# A helical minibinder against ribosomal silencing factor RsfS

The surface that this binder covers on ribosomal silencing factor RsfS, from the FCB group of bacteria, spans several strands, their neighbouring loops and a helical stretch. It mixes aromatic and aliphatic side chains with aspartates and exposed backbone. The 72-residue minibinder lays two helices across it.

Target sequence: MALDSNELADQAARSMLEKGAMDVRIFNLKKITSIADYFVVGSADSVPQLKAVVDQVADDLKEMDTLAWHTEGTQSWRWVLLDYVDVVVHIFQEETRMFYGLERLWGDAPVTRVYIDTETGDIRQETISDIMSVVETTE

Starting binder sequence: DPRVSTLKKIRIIKLKAELYRMLKEGSDDYKRIDEIEAELDELFDEVMVLREEFREPNKEMNRRKRHKNGRR

Modelled complex:
Amino acid sequence: MALDSNELADQAARSMLEKGAMDVRIFNLKKITSIADYFVVGSADSVPQLKAVVDQVADDLKEMDTLAWHTEGTQSWRWVLLDYVDVVVHIFQEETRMFYGLERLWGDAPVTRVYIDTETGDIRQETISDIMSVVETTE
Amino acid sequence: DPRVSTLKKIRIIKLKAELYRMLKEGSDDYKRIDEIEAELDELFDEVMVLREEFREPNKEMNRRKRHKNGRR
Repeated sequence: MALDSNELADQAARSMLEKGAMDVRIFNLKKITSIADYFVVGSADSVPQLKAVVDQVADDLKEMDTLAWHTEGTQSWRWVLLDYVDVVVHIFQEETRMFYGLERLWGDAPVTRVYIDTETGDIRQETISDIMSVVETTE
Repeated sequence: DPRVSTLKKIRIIKLKAELYRMLKEGSDDYKRIDEIEAELDELFDEVMVLREEFREPNKEMNRRKRHKNGRR
């Protein structure tokens, strides 16, 4: 049972939130670049939290018969990259995330924010670029 | 080698960040800008080939179709 890239990105984002990753976003790169269909990005506050987030993503996807092609960054734990070929998962300490600013690098890529609704506890997705794209388009 | 492909993706991110900062600051180092753009083009092509080699058993046929623009 193979995940398509959208399902893979969604599951990775959910797994990140389950371990407390912050500011989780999905970048839709399908019409922007050839290097991946999606980037999934989140922040962690500490090395132990970052490791826990990485493990949760990898473990949950493994249960769905999906393994990373390669992983980078596990010596410094400031930027860990899980490369699932069509989806690339990025887990950063915040300083490193601000330096690279992935939204700026891929122009107008649609962005979806994935978060926990504080009233219901449910995981929600809200496409920022639908809201932000409407604003940008009218500007 | 999956490590090689992943390292190329990382290189793309770093070069785009450098290019973005140069352009935002109004750099007139046009030679460096051209070099970065050329390297980015090569890296994007190489990553696309590697993605196609990973995909489906009939990748050679699909690669020929995707090379024509990929998306229609």

All structures and binding effects here are computed estimates that experiments would still have to confirm. Each round makes one replacement in the parent sequence, the best design so far, and is judged against it.

## Round 1: lysine 16 to methionine

Binder Lys16, in the first helix, lies against target Leu105 and Trp106 and hydrogen bonds to the Leu105 backbone. Predicted binding after the replacement is far worse than that of the parent sequence, which is kept. The variant has no reliable pose. Methionine has a similar length but cannot donate a side-chain hydrogen bond, which may explain the loss.

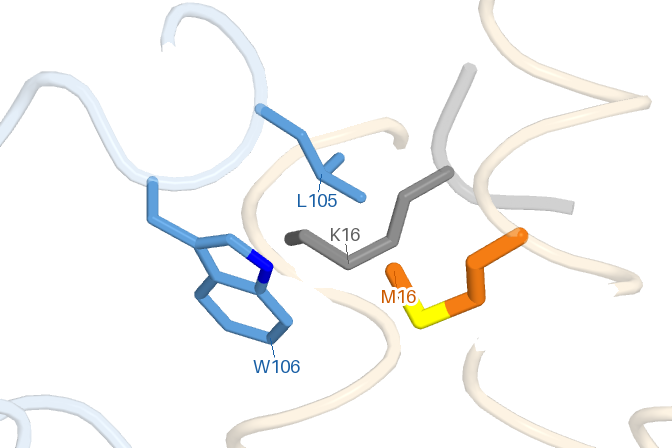
Lysine 16 to methionine beside target Leu105 and Trp106, with the old side chain gray, the new one orange and target residues blue. Each close-up shows one of several predicted models, with close polar atoms joined by dashes; the discussion ignores those that don't recur across predictions.

## Round 2: alanine 17 to glycine

Binder Ala17, in the first helix, touches target Leu105. The change to glycine greatly decreases predicted affinity, so alanine stays. No dependable placement on the target emerges. Glycine removes the contacting methyl group and tends to destabilize helices, and either effect could contribute.

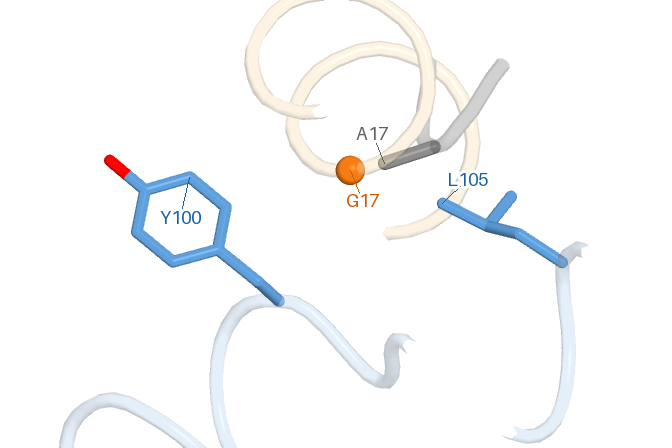
Alanine 17 to glycine, with target Tyr100 and Leu105.

## Round 3: arginine 51 to valine

From the second helix, binder Arg51 forms salt bridges with target Asp37 and Asp86, hydrogen bonds to the Ser34 backbone and touches Ile35, Ala36, Val85 and Asp86. With valine, computed binding goes down sharply, and the replacement is dropped. The binding geometry becomes uncertain. A short, neutral side chain presumably cannot link these acidic loops as arginine does.

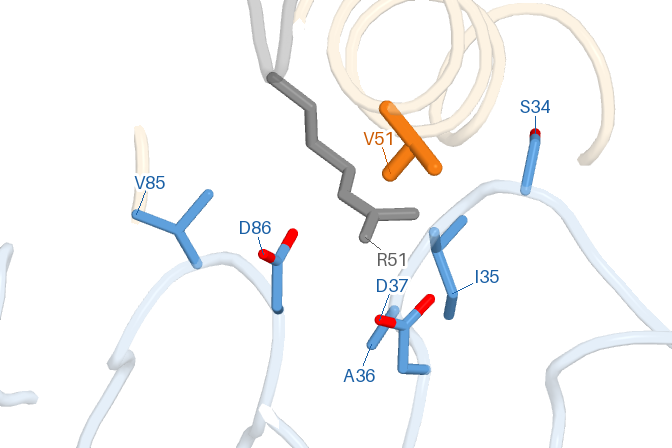
Arginine 51 to valine, laid onto the parent's pose, with target Ser34, Asp37 and Asp86.

## Round 4: valine 47 to glutamate

Binder Val47, in the second helix, rests on target Ile35. As a result of the replacement, predicted affinity decreases steeply, and valine is retained. The variant cannot be placed with confidence. A likely cost is pressing a charge against a hydrophobic side chain, on a loop that already carries target Asp37.

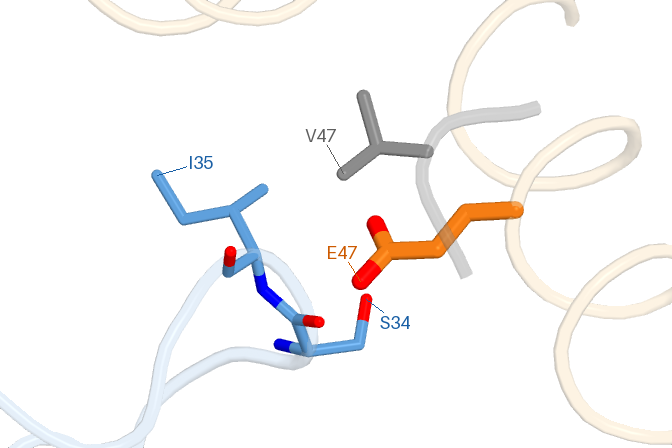
Valine 47 to glutamate, laid onto the parent's pose, with target Ser34 and Ile35.

## Round 5: asparagine 58 to tyrosine

Binder Asn58, further along the second helix, has no lasting contact with the target. Engineered into the parent sequence, tyrosine tightens modelled binding greatly and is carried forward.

Tyr58 hydrogen bonds to the backbone of target Leu67 and nestles against Leu67, Trp69, Tyr84 and Val85. Its neighbours engage too: binder Met61 meets target Trp69, binder Asn62 hydrogen bonds to the target Leu67 backbone, and binder Arg66 reaches target Asp65. The ring appears to fill a hydrophobic patch that asparagine leaves open, anchoring more of the helix.

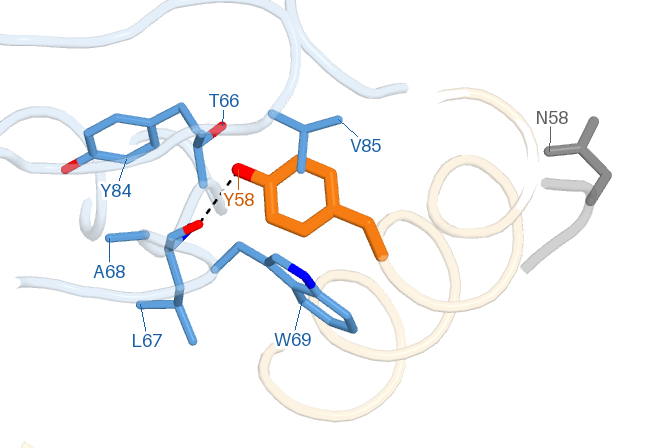
Asparagine 58 to tyrosine, the old binder laid onto the new pose, with target Leu67, Trp69, Tyr84 and Val85.

## Round 6: asparagine 62 to arginine

Binder Asn62, in the second helix, now hydrogen bonds to the backbone of target Leu67. Expected binding with arginine is far worse than that of the parent sequence, which stands. Arg62 finds no consistent partner, and binder Tyr58, Met61 and Arg66 lose touch with target Tyr84, Trp69 and Asp65, respectively. The compact amide probably helps seat this whole segment.

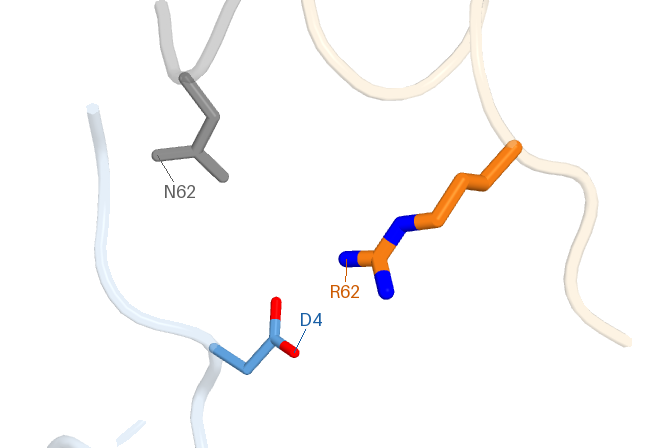
Asparagine 62 to arginine, the old binder laid onto the new pose, with target Asp4.

## Round 7: lysine 65 to tyrosine

Binder Lys65, late in the second helix, leans on target Leu67. The change to tyrosine increases predicted affinity and enters the parent sequence. Tyr65 keeps that contact and adds target Lys62 and Asp65. A broad, rigid ring plausibly covers this surface better than a flexible chain.

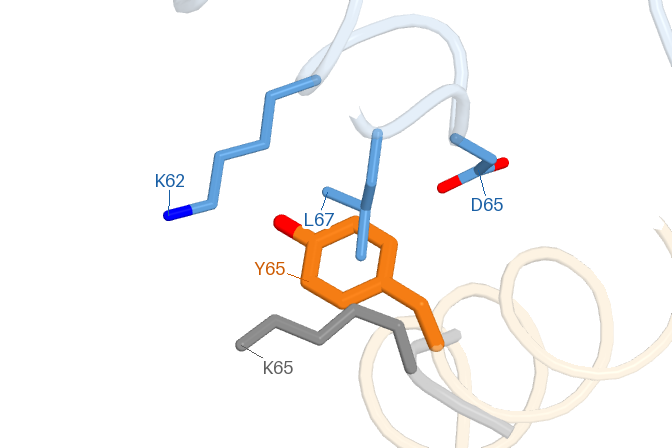
Lysine 65 to tyrosine, with target Lys62, Asp65 and Leu67.

## Round 8: glutamate 25 to alanine

Binder Glu25, in the first helix, makes no persistent target contact. With alanine, computed binding stays about where it was, and the parent sequence is unchanged. Ala25 does not engage the target either, consistent with a position outside the interface.

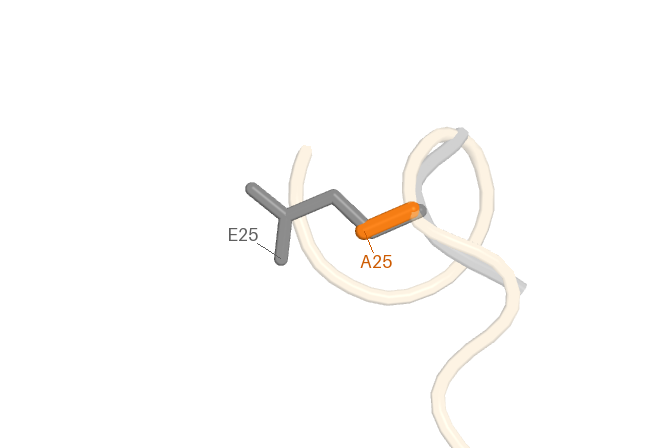
Glutamate 25 to alanine, with no target residue near enough to draw.

## Round 9: arginine 55 to tyrosine

Binder Arg55, in the second helix, forms a salt bridge with target Asp86. Following the replacement, modelled affinity decreases markedly, so arginine stays. No trustworthy pose results. Tyrosine helps at binder positions 58 and 65, but here the partner is a carboxylate, which probably calls for a positive charge.

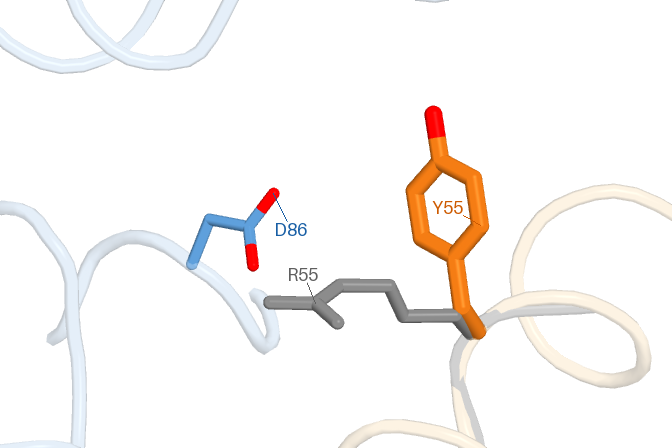
Arginine 55 to tyrosine, with target Asp86.

## Round 10: asparagine 62 to glutamine

This replacement lengthens binder Asn62, which hydrogen bonds to the target Leu67 backbone, by one methylene. Built into the parent sequence, glutamine loosens predicted binding greatly and is discarded.

Gln62 keeps the hydrogen bond and touches target Thr66 and Leu67. Binder Arg66 gains contact with target Ala2 and a hydrogen bond to the Asp65 backbone, while binder Ile12 loses target Trp106. These contacts do not readily explain so large a drop, though the arginine result also suggests that extra length fits poorly here.

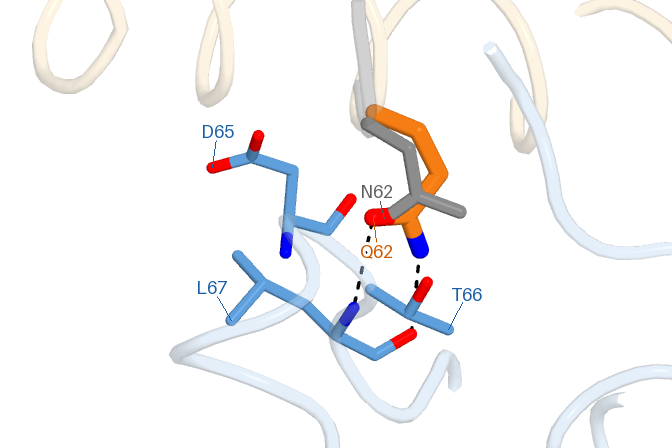
Asparagine 62 to glutamine, with target Asp65, Thr66 and Leu67.

## Round 11: arginine 51 to asparagine

Binder Arg51 still pairs with target Asp37 and Asp86, bonds to the Ser34 backbone and touches Ile35 and Ala36. Predicted binding with asparagine is far worse than that of the parent sequence, so arginine remains. The variant's position on the target is unresolved. Polarity without charge or reach seems insufficient.

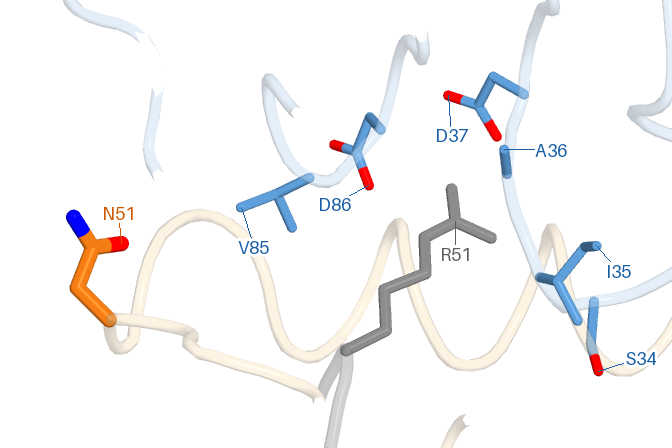
Arginine 51 to asparagine, laid onto the parent's pose, with target Ser34, Asp37 and Asp86.

## Round 12: lysine 16 to methionine in the current parent sequence

With Tyr58 and Tyr65 present, binder Lys16 still touches target Leu105 and Trp106 and bonds to the Leu105 backbone. The change to methionine again greatly decreases computed affinity and is not kept.

This time a pose is available. Met16 touches the same residues without the hydrogen bond. Binder Tyr20 gains target Leu105, but binder Ile12 and Ile13 lose target Trp106. The lysine's bond may therefore help hold the neighbouring hydrophobic side chains in place.

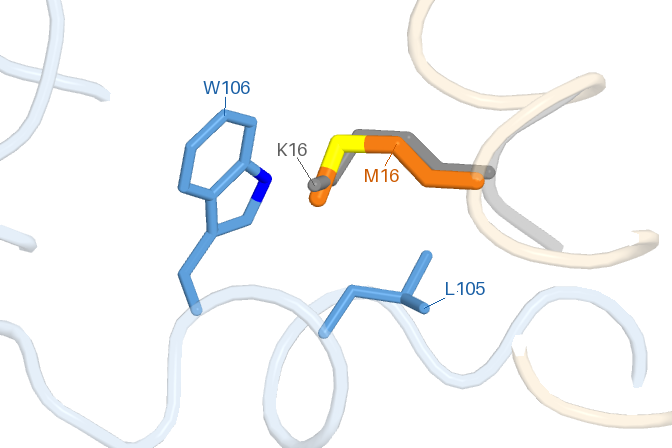
Lysine 16 to methionine, with target Leu105 and Trp106.

## Round 13: arginine 51 to leucine

Leucine puts a helix-friendly hydrocarbon where binder Arg51 bridges target Asp37 and Asp86 beside Ile35. Expected binding goes down by a wide margin, and the parent sequence stands. There is no convincing pose to inspect, but hydrophobic contact apparently cannot substitute for the salt bridges.

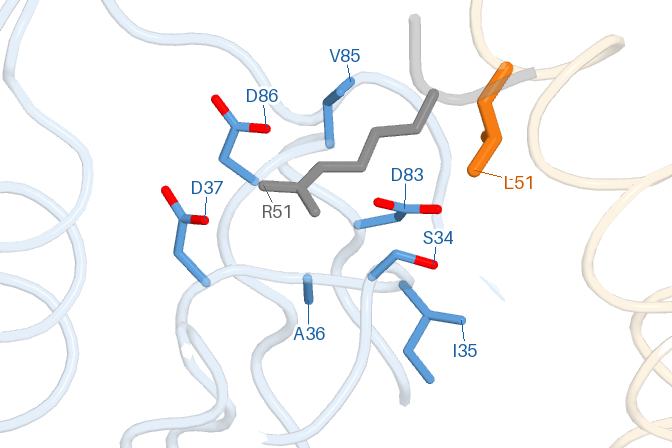
Arginine 51 to leucine, laid onto the parent's pose, with target Ile35, Asp37 and Asp86.

## Round 14: arginine 51 to tryptophan

Tryptophan brings a large ring and a hydrogen bond donor to where binder Arg51 meets target Ser34, Asp37 and Asp86. As a result, predicted affinity decreases severely, and arginine is retained. The complex is poorly defined. Like valine, asparagine and leucine, tryptophan lacks the positive guanidinium group, the likely common cause.

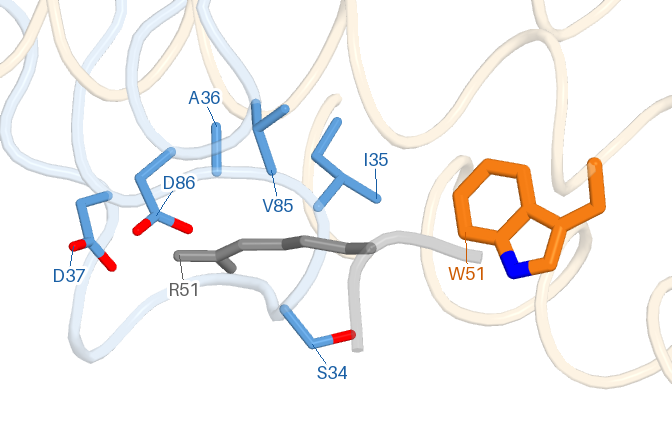
Arginine 51 to tryptophan, laid onto the parent's pose, with target Ser34, Asp37 and Asp86.

## Round 15: serine 5 to leucine

Binder Ser5, early in the first helix, touches target Trp69 in the starting design but has no stable contact in the parent sequence. Introduced here, leucine tightens modelled binding and is carried forward.

Leu5 settles against target Val85. The backbone of binder Pro2 gains a hydrogen bond to target Trp69, and binder Lys9 and Tyr20 pick up target Ile35 and Leu105, respectively. Binder Thr6 loses target Glu72, and binder Phe44 loses target Ile35. Added hydrophobic contact and leucine's stronger helix preference may both contribute.

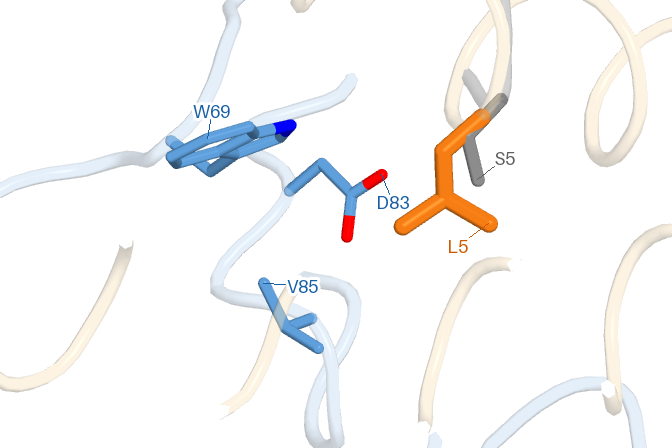
Serine 5 to leucine, with target Trp69, Asp83 and Val85.

## Round 16: valine 47 to isoleucine

Binder Val47 sits against target Ile35, and isoleucine enlarges it by one carbon. Predicted binding is on par with that of the parent sequence, which keeps valine. Ile47 has the same partner. Taken with the glutamate result, this suggests that hydrophobic character matters more here than exact size.

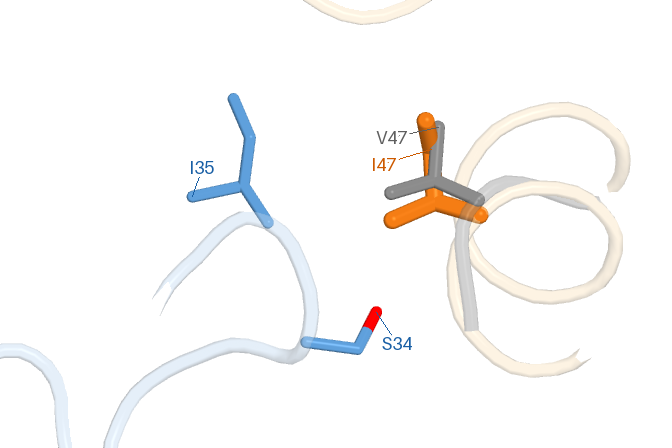
Valine 47 to isoleucine, with target Ser34 and Ile35.

## Round 17: lysine 14 to threonine

Binder Lys14, in the first helix, lies along target Trp79 and Tyr100. The change to threonine does not appreciably alter computed affinity, and lysine stays. Thr14 only grazes those rings, and binder Arg71 loses a salt bridge with target Asp65. These interactions seem to contribute little.

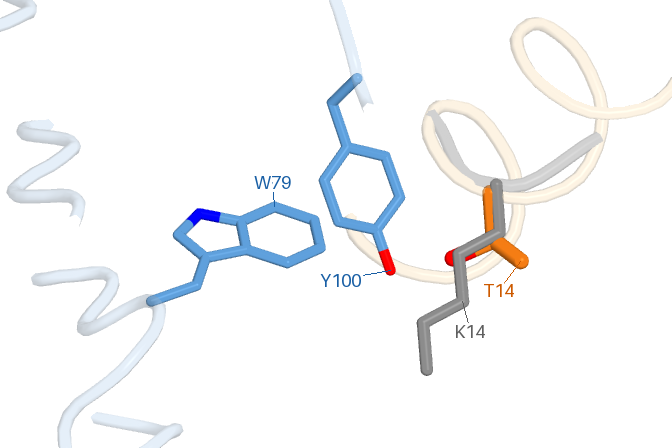
Lysine 14 to threonine, with target Trp79 and Tyr100.

## Round 18: tyrosine 20 to methionine

Binder Tyr20, in the first helix, covers target Arg104 and Leu105. With methionine, predicted binding essentially stays put, and the replacement is not adopted. Met20 keeps only the Leu105 contact, which suggests that the ring's contact with Arg104 is dispensable.

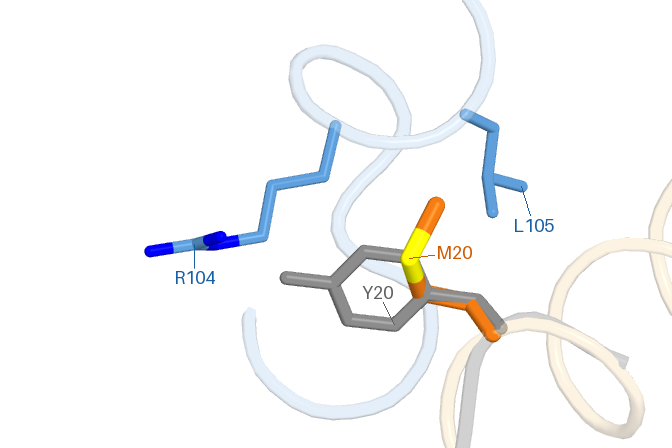
Tyrosine 20 to methionine, with target Arg104 and Leu105.

## The resulting design and its interface

The best design overall comes from round 15 and combines serine 5 to leucine, asparagine 58 to tyrosine and lysine 65 to tyrosine. Its predicted binding is far better than that of the start, and its interface is modelled with confidence.

Final binder sequence: DPRVLTLKKIRIIKLKAELYRMLKEGSDDYKRIDEIEAELDELFDEVMVLREEFREPYKEMNRRYRHKNGRR

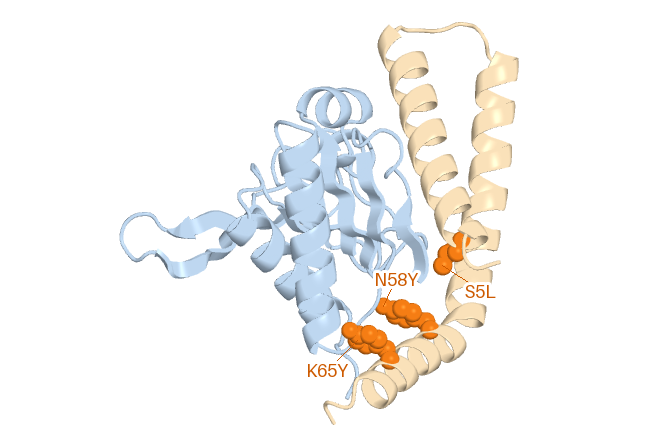
The whole final complex, with the target pale blue, the binder pale orange and side chains that differ from the start as orange spheres.

The predictions favor a binder that meets the target's aspartates and exposed backbone with closely matched polar side chains. Binder Arg51 spans target Asp37 and Asp86, supported at Asp86 by binder Arg55. Binder Lys16 and Asn62 hydrogen bond to the backbone of target Leu105 and Leu67, respectively.

Around these anchors, the predictions favor hydrophobic coverage: tyrosine at binder position 58 against target Trp69, Tyr84 and Val85, tyrosine at 65 over target Leu67, leucine at 5 on target Val85, and valine or isoleucine at 47 on target Ile35. Binder Lys9, Ile10, Ile12 and Ile13 also line the interface, although no round tests them. Binder positions 14, 20 and 25 each tolerate the one replacement tried.

The changes to avoid in the binder, judging by computed binding, are neutral residues at 16, 51 or 55, a negative charge at 47, glycine at 17 and longer side chains at 62.